# Fitting a nanobody to ribonuclease VapC

How do you grip a surface that is both oily and charged? That was the problem posed by this site on ribonuclease VapC from Actinomycetes, where leucines and valines lay among arginines and aspartates. A binder had to cover the hydrocarbon without stranding a charge away from water.

The target sequence: MTLTYVVDCSLVIDVLSVRDGDEMLRQRLSAPRTLHAPHHLDVEVASTVRGLAAGKKITEHRGEQMLADYARLRITRHPVWPYHPRMWELRHNLGAYDAAYIALAEALGCDLLTGDTKLKNAAGHRATVIVTR

The starting nanobody: QVQLQESGGGLVQAGGSLRLSCAASGSVRFIILMGWYRQAPGKEREFVAGIDIGDRTDYADSVKGRFTISRDNDTVYLQMNSLKPEDTAVYYCAAIAVFVYDSGDDFDYWGQGTQVTVSS

In silico complex, binder last:
């Protein structure tokens, strides 16, 4: 069984938030996970972690740790510009950041995993969106 | 940490049915695949069935049409119908999380196993 997904910032932040040293992640050798995202995921993650620290939701040390952990995640990045035509078609239903994730999932023919229930409820696209609880 | 607990194993006559359950607990929201493997005495562990976070299923050829995997929240079920003596094995639940930091096994988490014995 092939495990191929587009992942977004909300999912990544949810994962990093529970990585208080309690869980060990392991590379799969015979059934590898293939995770994809637009390049702007990197900026969104950094921006979100910055906001959490500035708002005192996490310590500065914890924020630094979360970004270090993020750097270890195996995610294939994609340039966004090729998806501008599709993102433009979606502009009435999705903001550009979310539209890029949806367009990428459509193009790759794989599901989008998200922690954001609002993204699951968006209309006008053909991607399968799965909310991780 | 994720913990997997199997149940529902036992002794059944050939042609009978059993339903295995695997309850996942702990950090379960990041599990993207749960499945069943089995190991008969003197044989290698083999894949039986899997179900992913999108409810897509996959089966070993030897069980297609007889076994059905399903999921309800964090519990995965294996309905085993038309059981044969060659289905006798320890059945293990396994799970895979969405992200991997370091190298490791094919599956992130394993249950203790439950014995299924099919008599003639």

We will number residues sequentially along each chain, without an antibody numbering scheme. All the structures and binding effects here came from computer prediction, and none from experiment. Each design added substitutions to the best design so far and was compared with it.

## 1. G54S + R56E + S103G

G54S + R56E + S103G was predicted to impair binding. In CDR2, R56 had formed a salt bridge with target D111, while G54 grazed target D111 and I130. S103, in CDR3, had no steady partner. The variant could not be placed reliably, so its contacts were unknown. Glutamate may have repelled D111, but that was not tested alone. We kept the starting design.

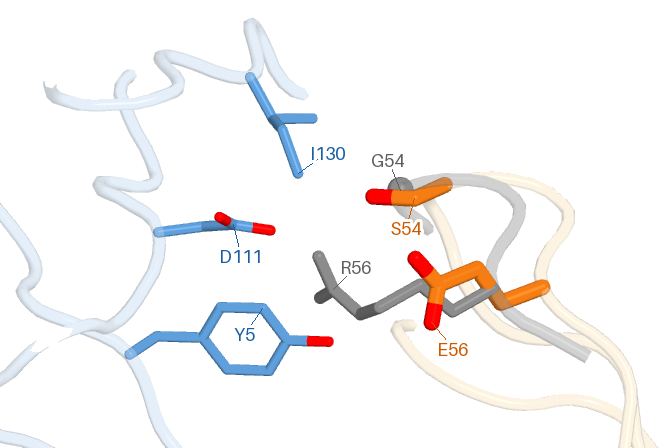
R56E and G54S near target Y5, D111 and I130, with old side chains gray, new ones orange and target residues blue. In every panel, a dashed line is a polar contact in that particular model; the discussion ignores those that don't recur across predictions.

## 2. R29F + Y101F + D106G

R29F + Y101F + D106G was predicted to improve binding. In CDR1, R29 had lain against target R133, a like charge. F29 kept that neighbor and reached target D14, V15 and V18, while binder F30 gave up target L11 and D14. An uncharged ring plausibly suited those helix valines better.

In CDR3, F101 retained target R72 but lost R19 and L73, and position 106 remained peripheral. No single substitution could take the credit, and all three were carried forward.

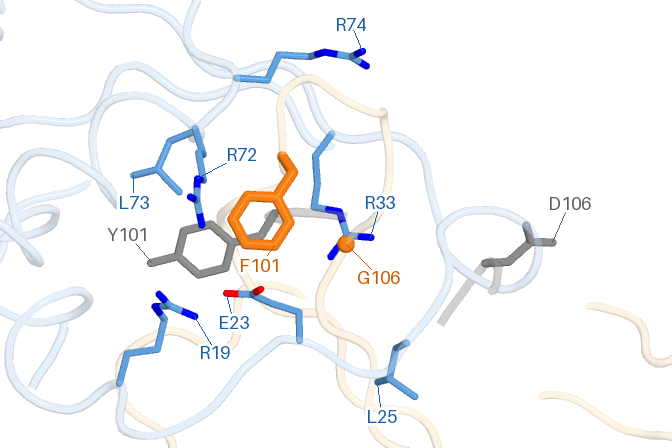
Y101F and D106G with target R19, L25, R33, R72, L73 and R74.

## 3. V100Y + G106Y

With V100Y + G106Y, binding was predicted to be greatly impaired. V100 had rested against target R33 and R74, sharing a backbone hydrogen bond with R74. Y100 touched both but traded that bond for one to the R33 backbone. Y106 reached target R28, and binder D108 lost a hydrogen bond to target S30. The bulky rings may have pulled CDR3 out of register. Design 2 remained the best so far.

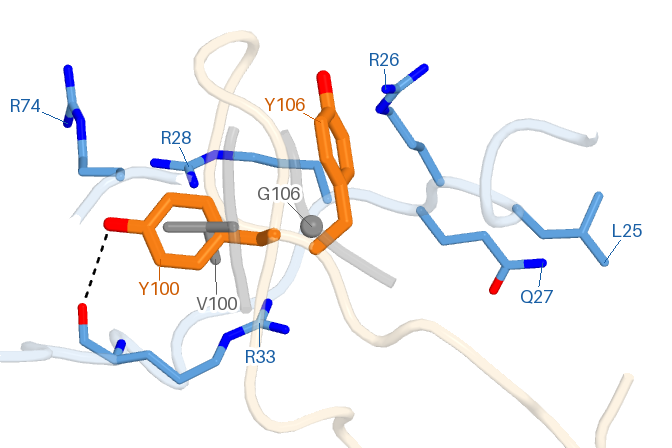
V100Y and G106Y with target L25, R26, Q27, R28, R33 and R74.

## 4. F99L + G106Y + Y109P

A large impairment of binding was predicted for F99L + G106Y + Y109P. F99, in CDR3, had filled a hydrophobic pocket lined by target V7, L11, V12, V15, L35, L73 and I75. G106 had only skimmed the target, and Y109 had no steady contact. No reliable complex emerged. Leucine may have underfilled the pocket, though proline or tyrosine could also have distorted the loop. We stayed with design 2.

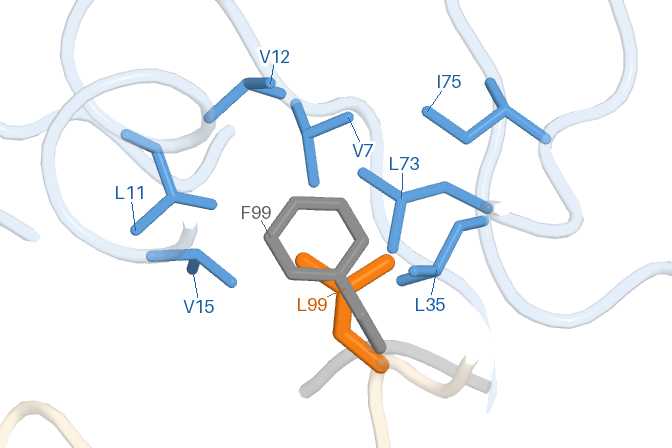
F99L with target V7, L11, V12, V15, L35, L73 and I75.

## 5. F99G + G104H

F99G + G104H was predicted to impair binding severely. Glycine removed the pocket-filling side chain altogether, while histidine replaced a CDR3 glycine that had brushed target Q27 and R74. Again the binder's placement was uncertain. Together with design 4, this suggested that the pocket needed the large ring, although position 99 never changed alone. Neither substitution was kept.

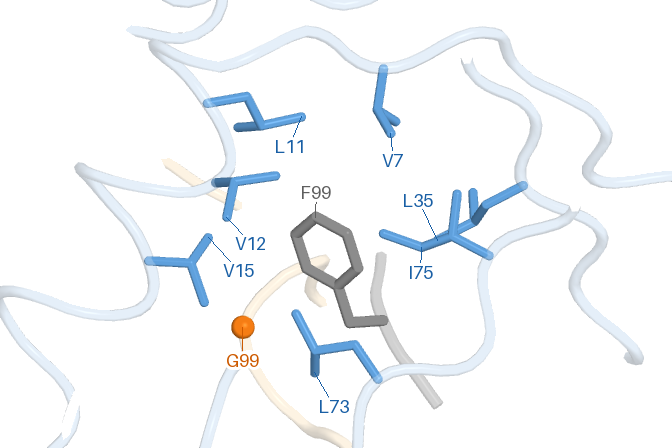
F99G, laid onto the earlier design's pose, with target V7, L11, V12, V15, L35, L73 and I75.

## 6. F29R + A97L + G106D

The prediction for F29R + A97L + G106D was impaired binding. Restoring arginine at 29 surrendered target V15 and V18, leaving D14 and R133, although binder F30 recovered target L11 and D14. In CDR3, L97 preserved the backbone hydrogen bond to target R33 without gaining a partner, and D106 only brushed R33. This fitted a preference for phenylalanine over the valines, without proving it. Design 2 stood.

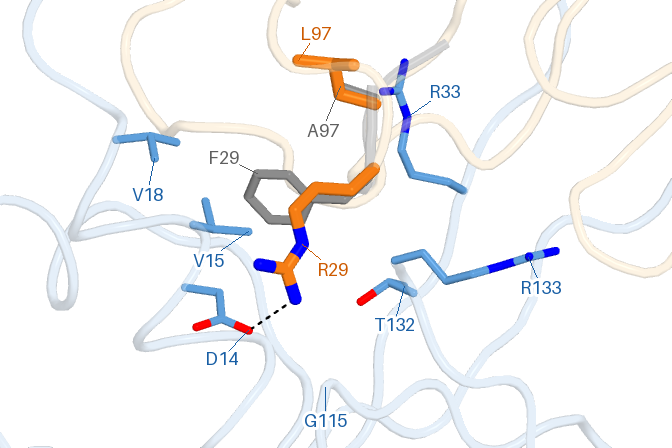
F29R and A97L with target D14, V15, V18, R33 and R133.

## 7. F29W + I96Y

F29W + I96Y was predicted to impair binding sharply. W29 kept target V18 and R133 and gained T132, but left D14 and V15. At the base of CDR3, I96 had touched target R33, and Y96 added L29 and A31. Binder D108 again lost its bond to target S30. Either ring may have been too large to settle in, and we carried neither forward.

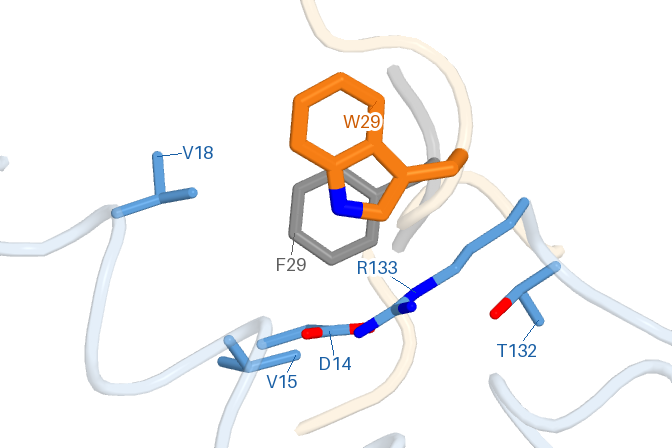
F29W with target D14, V15, V18, T132 and R133.

## 8. V98F + F107Y

For V98F + F107Y, both in CDR3, the prediction was that binding would be impaired. V98 had touched target L35. F98 spread onto target V7, L11, V15 and L113 as well, but look at its neighbor: binder F99 lost target V7, L11 and V12. The two rings apparently competed for one pocket. Meanwhile, Y107 moved from target R19 to M24 and L25, hydrogen bonding to the M24 backbone. Design 2 was still the best so far.

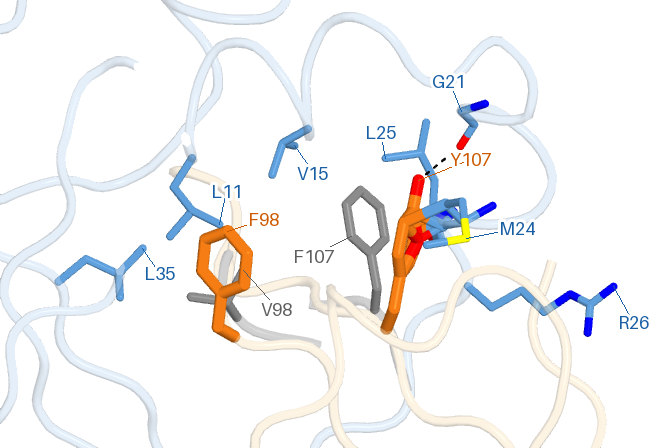
V98F and F107Y with target L11, V15, M24, L25 and L35.

## 9. A97G + S103D

Binding was predicted to improve with A97G + S103D. S103 had merely grazed target R74, whereas D103 formed a salt bridge with target R72, and binder D102 settled against that same arginine. G97 kept the backbone hydrogen bond to target R33, which needed no side chain. The new charge pair was the likelier explanation, though glycine might have eased the loop's shape. Both substitutions were carried forward.

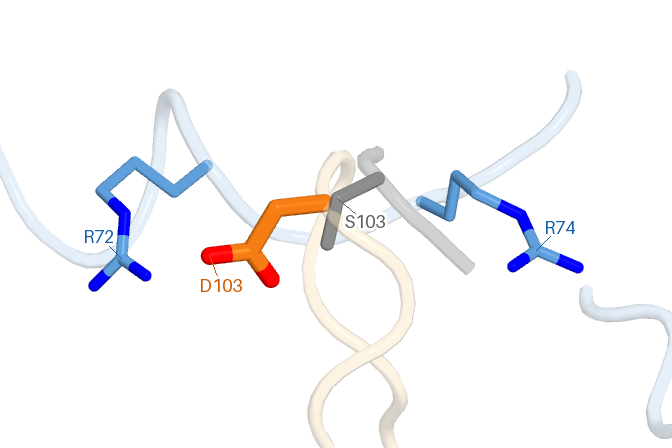
S103D with target R72 and R74.

## 10. D58F + I96V

D58F + I96V was predicted to improve binding. In CDR2, D58 had touched target M1 and hydrogen bonded to its backbone. F58 gave up the bond but covered both M1 and L3. Binder F47 also reached target M1, as binder D52 left it. A ring plausibly suited this oily chain end better than a carboxylate.

V96 added target L29 to A31 and R33. Tyrosine had reached the same residues in design 7, so the contacts alone did not explain any benefit. This became the best design so far.

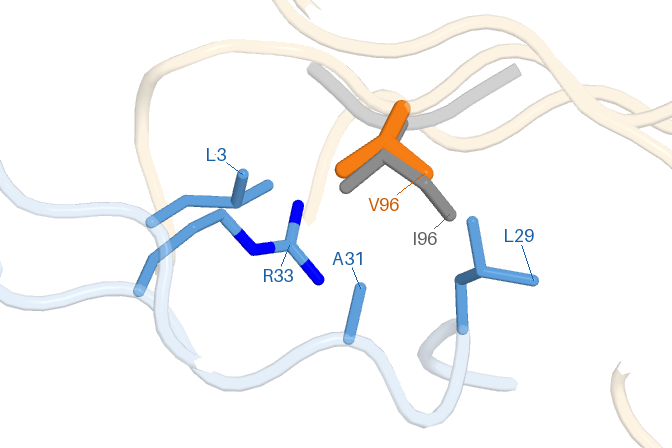
I96V with target L3, L29, A31 and R33.

## 11. G106D + D108G

G106D + D108G was predicted to impair binding. D108, in CDR3, had rested on target L29, hydrogen bonded to its backbone and formed a salt bridge with target R33. D106 took over all those roles, and both new residues made backbone hydrogen bonds, to target Q27 and L25 respectively. The contacts did not account for the setback, though rearranging the loop may have cost energy. We kept design 10.

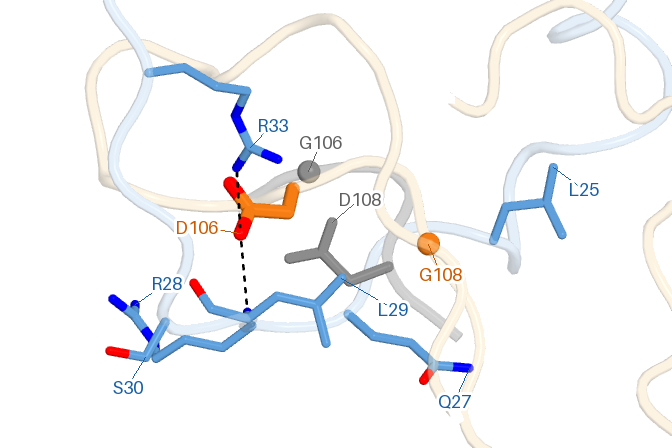
G106D and D108G with target L25, Q27, L29 and R33.

## 12. G106D + F107L + D108G

G106D + F107L + D108G was predicted to impair binding greatly. F107 had spanned target V15 and M24, but L107 held only M24. D106 paired with target R33, G108 made only glancing contact, and binder I32, L33 and Y37 each lost a partner. Only F107L separated this from design 11, so in this setting the leucine deepened the predicted loss, probably by covering less hydrophobic surface. Design 10 stood.

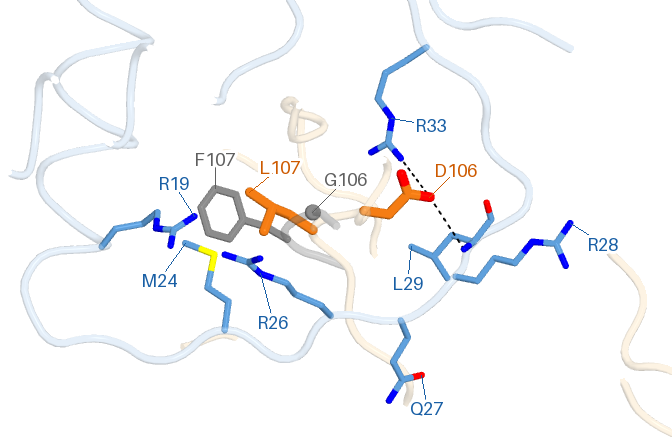
F107L and G106D with target R19, M24, L29 and R33.

## 13. I32P + L33E + F107L

The prediction for I32P + L33E + F107L was heavily impaired binding. In CDR1, I32 had lain against target L3, Y5 and R33, and L33 against target M1 and L3. No dependable arrangement was found for the variant. Proline may have bent the backbone, glutamate brought charge to an oily patch, and leucine again replaced the ring at 107. We could not apportion the blame, and kept none of them.

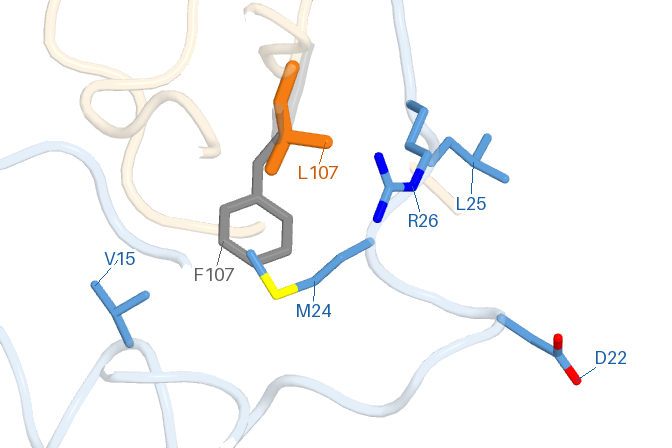
F107L with target V15, D22, M24, L25 and R26.

## 14. G106D + F107L

Binding was predicted to be strongly impaired by G106D + F107L. L107 lost target M24 and only skirted V15, R19 and E23, while D106 grazed target R28. Binder D102 and D105 gained salt bridges to target R74 and R19 respectively, but these evidently did not compensate. Nor did retaining binder D108 rescue the pair. Design 10 remained the best so far.

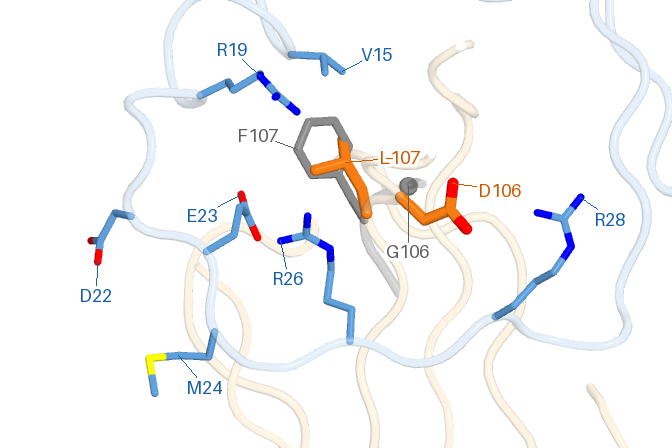
F107L and G106D with target V15, R19, E23, M24 and R28.

## 15. I32V + D102S

I32V + D102S was predicted to leave binding essentially unchanged. V32 kept target Y5 but lost L3 and R33. S102 preserved the backbone hydrogen bond with target R72 and added another bond to that backbone, suggesting that this position did not need its charge. Gains and losses may also have cancelled. The pair was not carried forward.

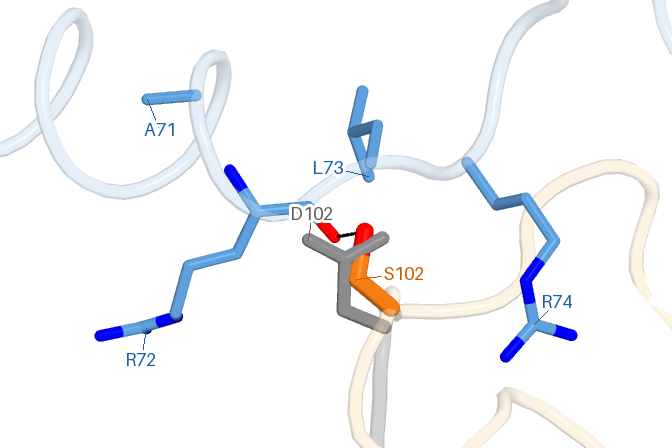
D102S with target A71, R72, L73 and R74.

## What this target wanted

Design 10 was the best overall, carrying R29F + D58F + I96V + A97G + Y101F + S103D + D106G. It was predicted to bind far better than the starting nanobody, with a confidently modelled interface.

The final sequence: QVQLQESGGGLVQAGGSLRLSCAASGSVFFIILMGWYRQAPGKEREFVAGIDIGDRTFYADSVKGRFTISRDNDTVYLQMNSLKPEDTAVYYCAAVGVFVFDDGDGFDYWGQGTQVTVSS

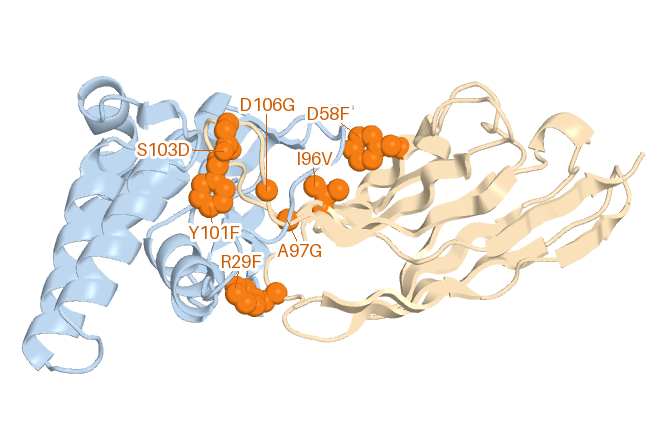
The whole final complex, with the target pale blue, the binder pale orange and side chains that differ from the start as orange spheres.

The predictions favored a hydrophobic center: binder F99 in the pocket between target V7, L11, V15, L35 and I75, flanked by compact valines at 98 and 100. Around it, they favored binder F29 over target V15 and V18, F107 across target V15 and M24, and F58 with L33 over target M1 and L3.

At the rim, the favored design paired binder D103, D105 and D108 with target R72, R26 and R33, respectively. It also kept hydrogen bonds from binder D52 to target Y5, and from the CDR3 backbone to target R33, R72 and R74, with small residues at 96, 97 and 106.

The predictions disfavored designs that shrank the rings at 99 or 107, crowded in aromatics at 96, 98 or 100, or put acid at 33 or 56. Since substitutions came in groups, most of these preferences remained inferences, but they pointed toward side chains sized to each hydrophobic patch, with charges at the edges.